# Designing a minibinder against a DUF3310 protein

A lone tryptophan sits among the tyrosines and charged side chains of a mostly helical site on the target, a DUF3310 domain-containing protein from an unclassified Mesorhizobium.

Target sequence: MTSKQESKWTAFAAKVAAHIRDYVIPQYGDEGEEPAQEYDARDCVEQSKRYLARFGKSQRPGEEHRDLLKAAHWIQKAFDRLPEKRNG

Starting minibinder, 91 residues: DDYRRFIRVLYRLLRGNPTADDLAELDREQERVVAAAETDEDRADIRSIFDGLRNATSRRELLKAINSLLIVTGVDDQSHEFHRAIRELAQ

The predicted pose of the binder on its target:
Amino acid sequence: MTSKQESKWTAFAAKVAAHIRDYVIPQYGDEGEEPAQEYDARDCVEQSKRYLARFGKSQRPGEEHRDLLKAAHWIQKAFDRLPEKRNG
Amino acid sequence: DDYRRFIRVLYRLLRGNPTADDLAELDREQERVVAAAETDEDRADIRSIFDGLRNATSRRELLKAINSLLIVTGVDDQSHEFHRAIRELAQ
Repeated sequence: MTSKQESKWTAFAAKVAAHIRDYVIPQYGDEGEEPAQEYDARDCVEQSKRYLARFGKSQRPGEEHRDLLKAAHWIQKAFDRLPEKRNG
Repeated sequence: DDYRRFIRVLYRLLRGNPTADDLAELDREQERVVAAAETDEDRADIRSIFDGLRNATSRRELLKAINSLLIVTGVDDQSHEFHRAIRELAQ
């Protein structure tokens, strides 16, 4: 039996995956193609911070959820690009 | 109108051949975006982004500044033309 917190994370992760499939890949390309391929972990953290700073400032419905999904994707990129990834 | 003109400026920056009119438009756009900002922190951040556009020493630095500007202005979801140009330059 999966905990409530794990179930909520799994549902959120599925939404991030759908955002990548349906928005990120068509717009920017996949790994190896995207303009941000050269960004290091700090660059990715900076991008995530910009989406979080934008959160709540939009007047358009749905923008807050999208900003959180975009921020989460940039956090995942930052995590994968840390210099100590081999040992961590 | 102003949005489309400015996207063309960003496109020419990425291709490395901005005109004098493009550079003047960059200055005007900076004034516009700074004037619309609500806090001193936002204004300083915007100035830093535009400094990055002018002073980038690599394609990576330029792309970071451009992407940051698109996020701050909310344009990142709206311009297929600019995204196509970014993808072309990434290749």

All structures and binding outcomes here are computational estimates, and none has been measured. Each round edits the current lead, the best binder so far. Residues belong to the binder unless marked as the target's.

## Helices 4 and 5 and their connecting loop

Problem 1. Would a variant with I71→F, I86→V and R87→E outcompete the starting design?

Solution. No, it is predicted to lose, so the start remains the current lead. The edits lie in helices 4 and 5, but neither design docks convincingly, leaving no contacts to explain the difference.

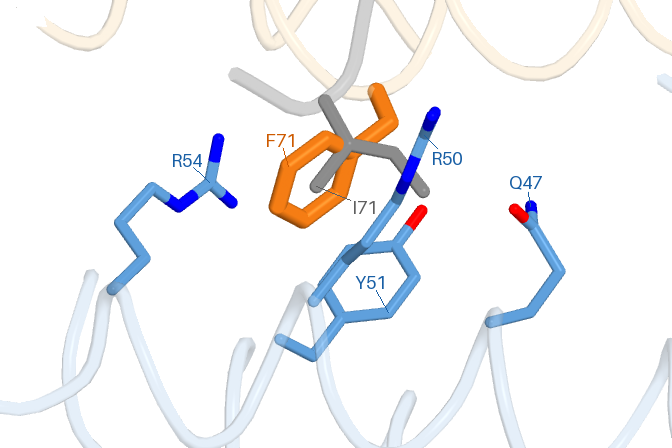
I71→F is shown with target Q47, R50, Y51 and R54, with the old side chain gray, the new one orange and target residues blue. Only one of the repeated predictions is pictured each time, with dashes for its possible hydrogen bonds; a bond that most other predictions lack is treated as absent in the text.

Problem 2. After K64→R, N67→Q and G74→D, does binding go down?

Solution. No, predicted binding goes up instead, and all three edits are kept. A credible pose emerges: on helix 4, R64 forms a salt bridge with target D43 and Q67 hydrogen-bonds to target Y39. In the loop, D74 pairs with target R54 and R60, despite lying near target E63. Matching charges probably help, though no edit can be credited alone.

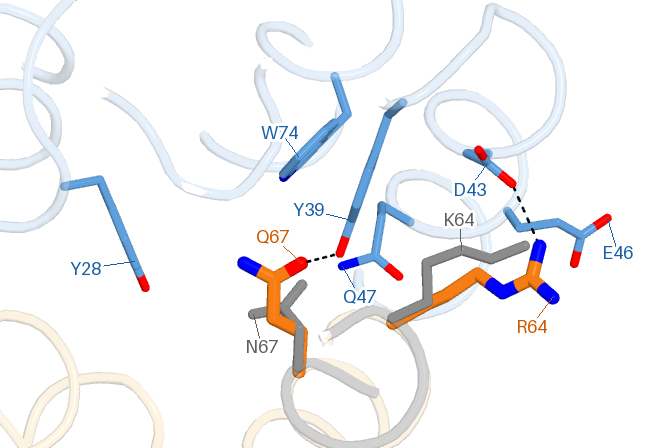
K64→R and N67→Q are shown with target Y39, D43, Q47 and W74.

Problem 3. What is the verdict on Q78→A with H83→W: tighter, looser or the same?

Solution. Much tighter, by prediction, and both edits carry forward. Loop position 78 has no stable target contact either way. On helix 5, tryptophan keeps histidine's packing against target Q27 and Y28 and also reaches target P35, making the larger ring the likelier contributor.

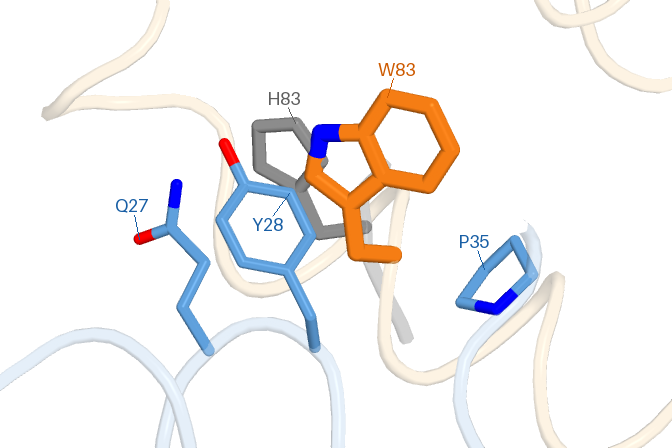
H83→W is shown with target Q27, Y28 and P35.

Problem 4. Are L70→V and D76→N likely to hurt the interaction?

Solution. Yes, the modelled harm is large, and the edits are dropped. L70 only grazes target R54, whereas loop residue D76 forms salt bridges with target R54 and K70 and hydrogen-bonds to target Y51. The variant has no reliable pose, plausibly because asparagine keeps aspartate's shape but lacks its charge.

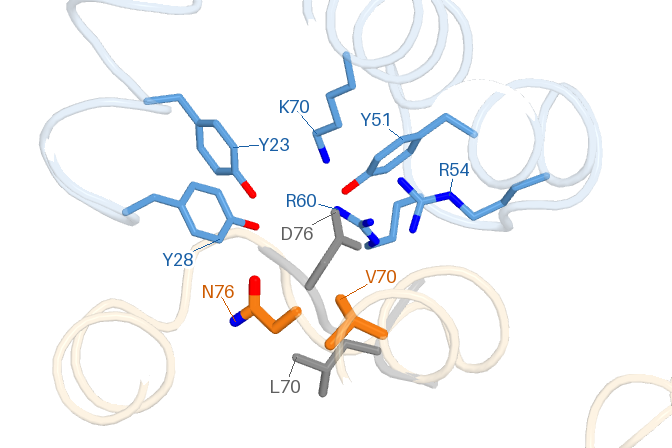
D76→N and L70→V are overlaid on the earlier pose, with target Y51, R54 and K70.

## The helical face and the loop's aspartates

Problem 5. Would a variant with D45→E and R87→E outcompete the current lead?

Solution. No, it is expected to lose heavily and is discarded. On helix 3, either acid at position 45 pairs with target R50. R87, however, hydrogen-bonds to the backbone of target Q27 and Y28 and lies against target Y28, G29 and E33, while glutamate merely brushes target E33. Losing that hydrogen-bond donor is the likelier cause.

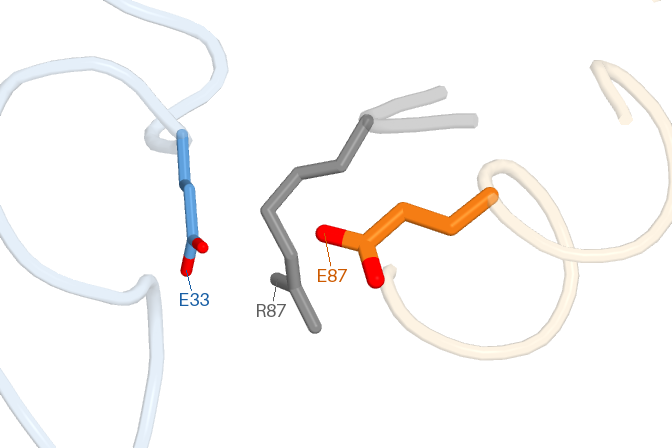
R87→E is shown with target E33, the old binder overlaid on the new pose.

Problem 6. Does binding fall after L63→R, Q67→D and G74's parent aspartate is replaced by the edit D74→G?

Solution. Yes, computed binding falls sharply, and the current lead stays. Position 63 still rests on target P35 and Y39. D67 keeps the hydrogen bond to target Y39 but loses glutamine's packing, and G74 gives up the salt bridges to target R54 and R60. Either loss could contribute.

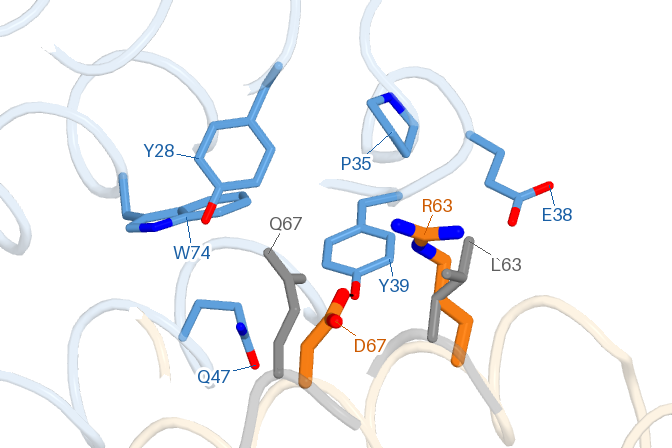
Q67→D and L63→R are shown with target P35, Y39, Q47 and W74.

Problem 7. Is binding tighter, looser or the same with S68→A and L70→I?

Solution. Looser, as modelled, so neither helix 4 edit is kept. Alanine still touches target R50 but lacks the hydroxyl that hydrogen-bonds to it, a plausible cost. Position 70 remains at the fringe of target R54.

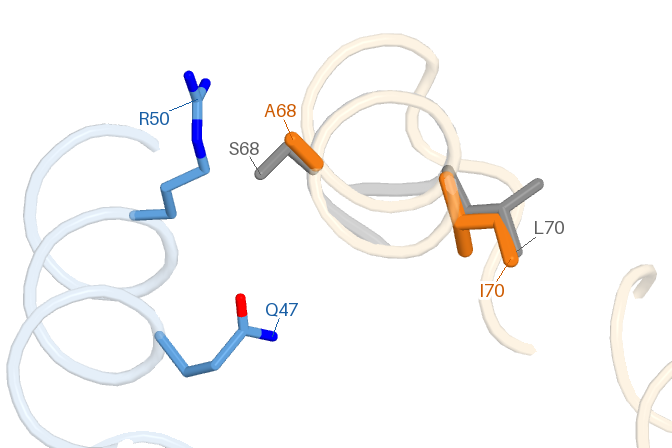
S68→A and L70→I are shown with target Q47 and R50.

Problem 8. Is the interaction likely to suffer from D76→I and W83→S?

Solution. Yes, severely by prediction, and the variant, which finds no dependable pose, is set aside. Isoleucine cannot pair with target R54 and K70, and serine offers little surface to target Q27, Y28 and P35. This round cannot separate the two effects.

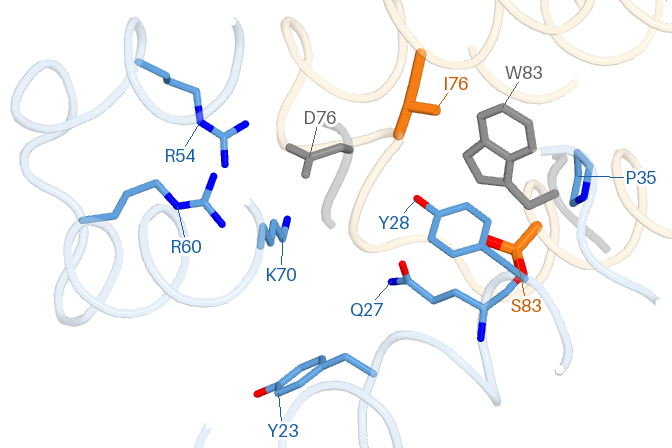
D76→I and W83→S are shown with target Q27, Y28, P35, R54 and K70.

Problem 9. Would D42→E, V72→Y and D77→E let the binder outcompete the current lead?

Solution. No, it is predicted to lose by a wide margin, and the edits are dropped. In the current lead, D42 skims target K57, V72 lies against target R50, and D77 pairs with target R60, R66 and K70. The variant docks uncertainly, perhaps because the bulkier tyrosine or the longer loop acid fits poorly.

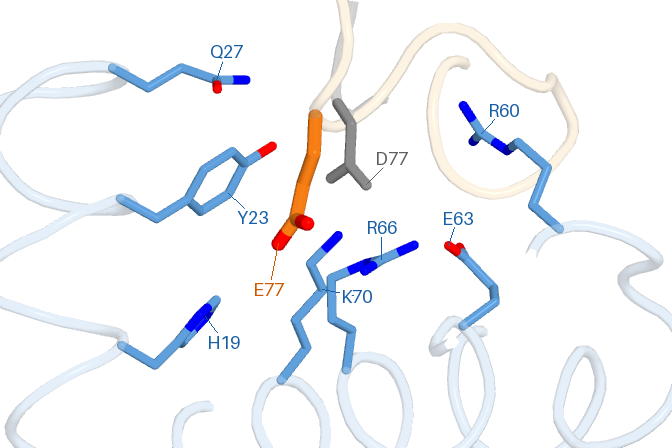
D77→E is shown with target Y23, R60, R66 and K70.

## Contacts with the target's loops

Problem 10. After I7→F and D42→E, does binding weaken?

Solution. No, predicted binding strengthens, and this becomes the current lead. Position 7, on helix 1, makes no lasting target contact before or after. On helix 3, glutamate's extra carbon appears to turn a glancing contact with target K57 into a salt bridge, though an indirect effect of F7 remains possible.

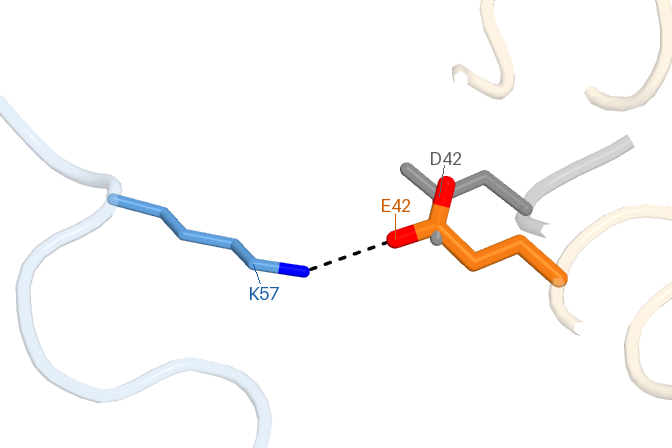
D42→E is shown with target K57.

Problem 11. What is the verdict on W83→N: tighter, looser or the same?

Solution. Far looser in the prediction, so tryptophan stays. Asparagine still meets target Q27 and Y28 but misses target P35, and helix 4 loses contacts with target Y39. This lone edit suggests that the large ring helps seat the neighbouring helix too.

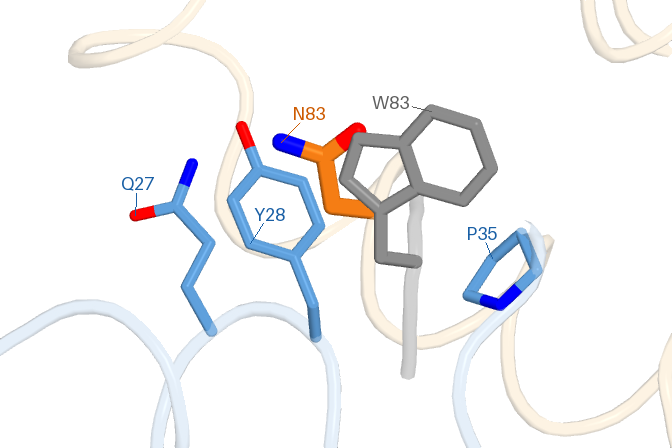
W83→N is shown with target Q27, Y28 and P35.

Problem 12. Is L63→V likely to hurt the interaction?

Solution. No, it is actually expected to help, and it is kept. Both side chains nestle against target P35 and Y39, and the valine design even loses a backbone hydrogen bond to that tyrosine. The contacts do not explain the gain.

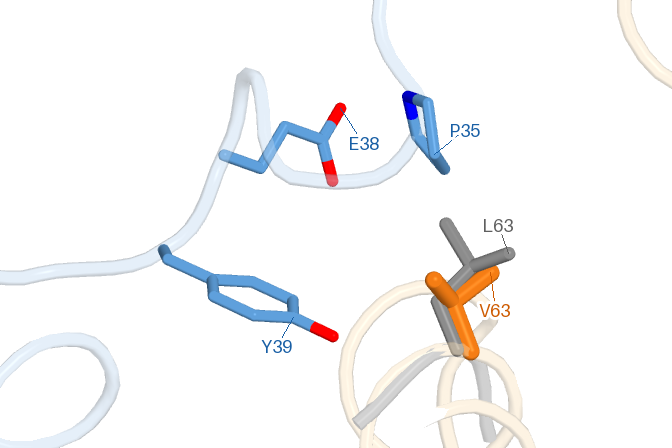
L63→V is shown with target P35, E38 and Y39.

## The target's acidic and basic patches

Problem 13. Would a variant with R60→K and D76→E outcompete the current lead?

Solution. No, it is computed to lose and is discarded. The binder's R60, on helix 4, forms salt bridges with target D40 and D43. Lysine loses these while still touching target E38 and Y39. E76 retains aspartate's contacts and adds a hydrogen bond to target Y28, so suspicion falls mainly on the lysine.

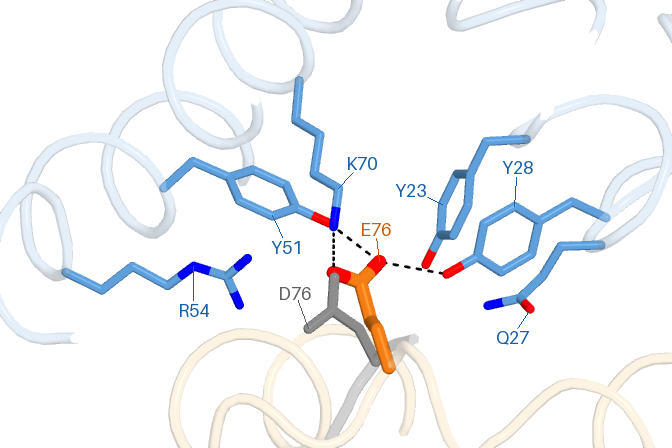
D76→E is shown with target Y28, Y51, R54 and K70.

Problem 14. Does binding go down after R60→E?

Solution. Yes, predicted binding drops steeply, with no trustworthy pose, and arginine stays. Glutamate would put a negative charge beside target D40 and D43, probably turning attraction into repulsion.

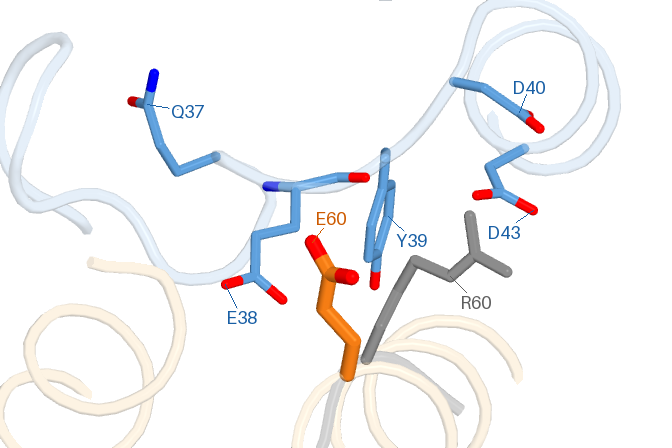
R60→E is overlaid on the earlier pose, with target E38, Y39, D40 and D43.

Problem 15. Do R60→D, V72→W and W83→L make binding tighter, looser or the same?

Solution. Much looser, as modelled, and the current lead stands. The variant has no settled pose. An acid again replaces the partner of target D40 and D43, tryptophan adds bulk near target R50, and leucine offers less surface to target Y28 and P35. Any of these could contribute.

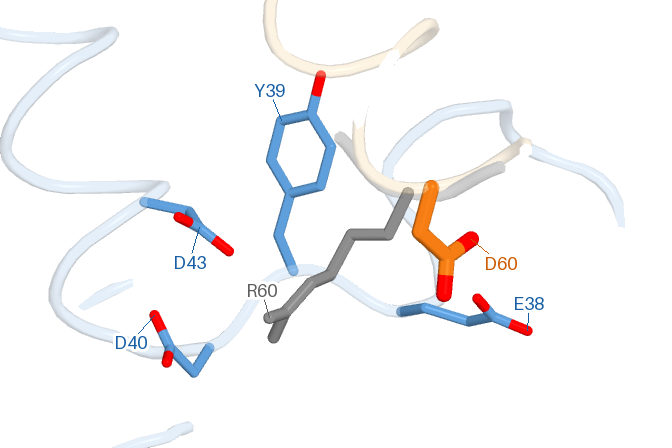
R60→D is overlaid on the earlier pose, with target E38, Y39, D40 and D43.

Problem 16. Is D76→S likely to harm the interaction?

Solution. Yes, the predicted harm is large, and aspartate is retained. The variant no longer docks convincingly. Serine cannot form the salt bridges to target R54 and K70. Every variant with a neutral residue here loses its pose while the glutamate variant keeps it, which points to charge.

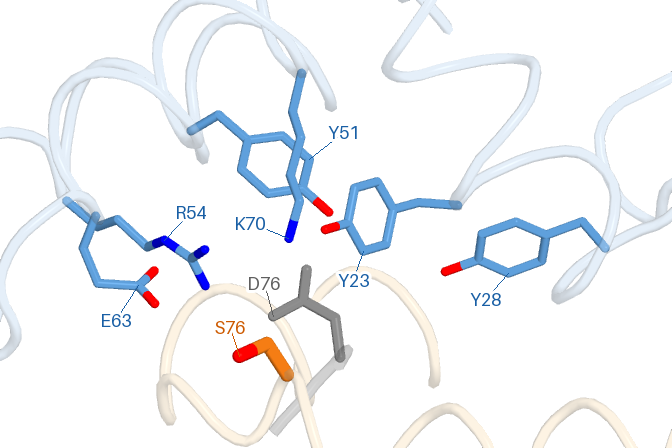
D76→S is shown with target Y51, R54 and K70.

## The whole interface

The best design comes from round 12 and is predicted to bind far better than the start. It carries I7→F, D42→E, L63→V, K64→R, N67→Q, G74→D, Q78→A and H83→W.

Final sequence: DDYRRFFRVLYRLLRGNPTADDLAELDREQERVVAAAETDEERADIRSIFDGLRNATSRRELVRAIQSLLIVTDVDDASHEFWRAIRELAQ

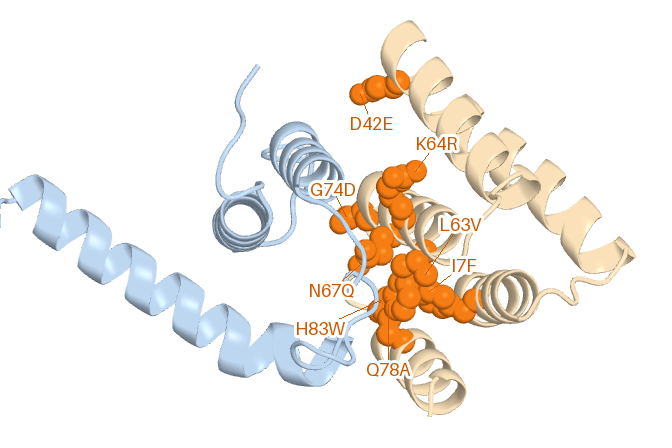
The final complex is shown with the target pale blue, the binder pale orange and side chains that differ from the start as orange spheres.

The predictions favor an acidic binder loop, with D74, D76 and D77 facing the basic patch of target R54, R60, R66 and K70. On helix 3, E42 and D45 meet target K57 and R50. Target D40 and D43 call for the opposite charge, supplied by arginines at binder positions 60 and 64.

They also favor a large aromatic at position 83 against target Y28 and P35, and a compact valine at 63 against target P35 and Y39. Hydrogen-bonding side chains complete the face: Q67 for target Y39, S68 for target R50, and R87 for the backbone of target Q27 and Y28.

The clearest things to avoid are neutralizing binder position 76, making position 60 acidic and shrinking position 83. Combined edits also caution, less directly, against bulky rings at 71 or 72 and an acid at 87.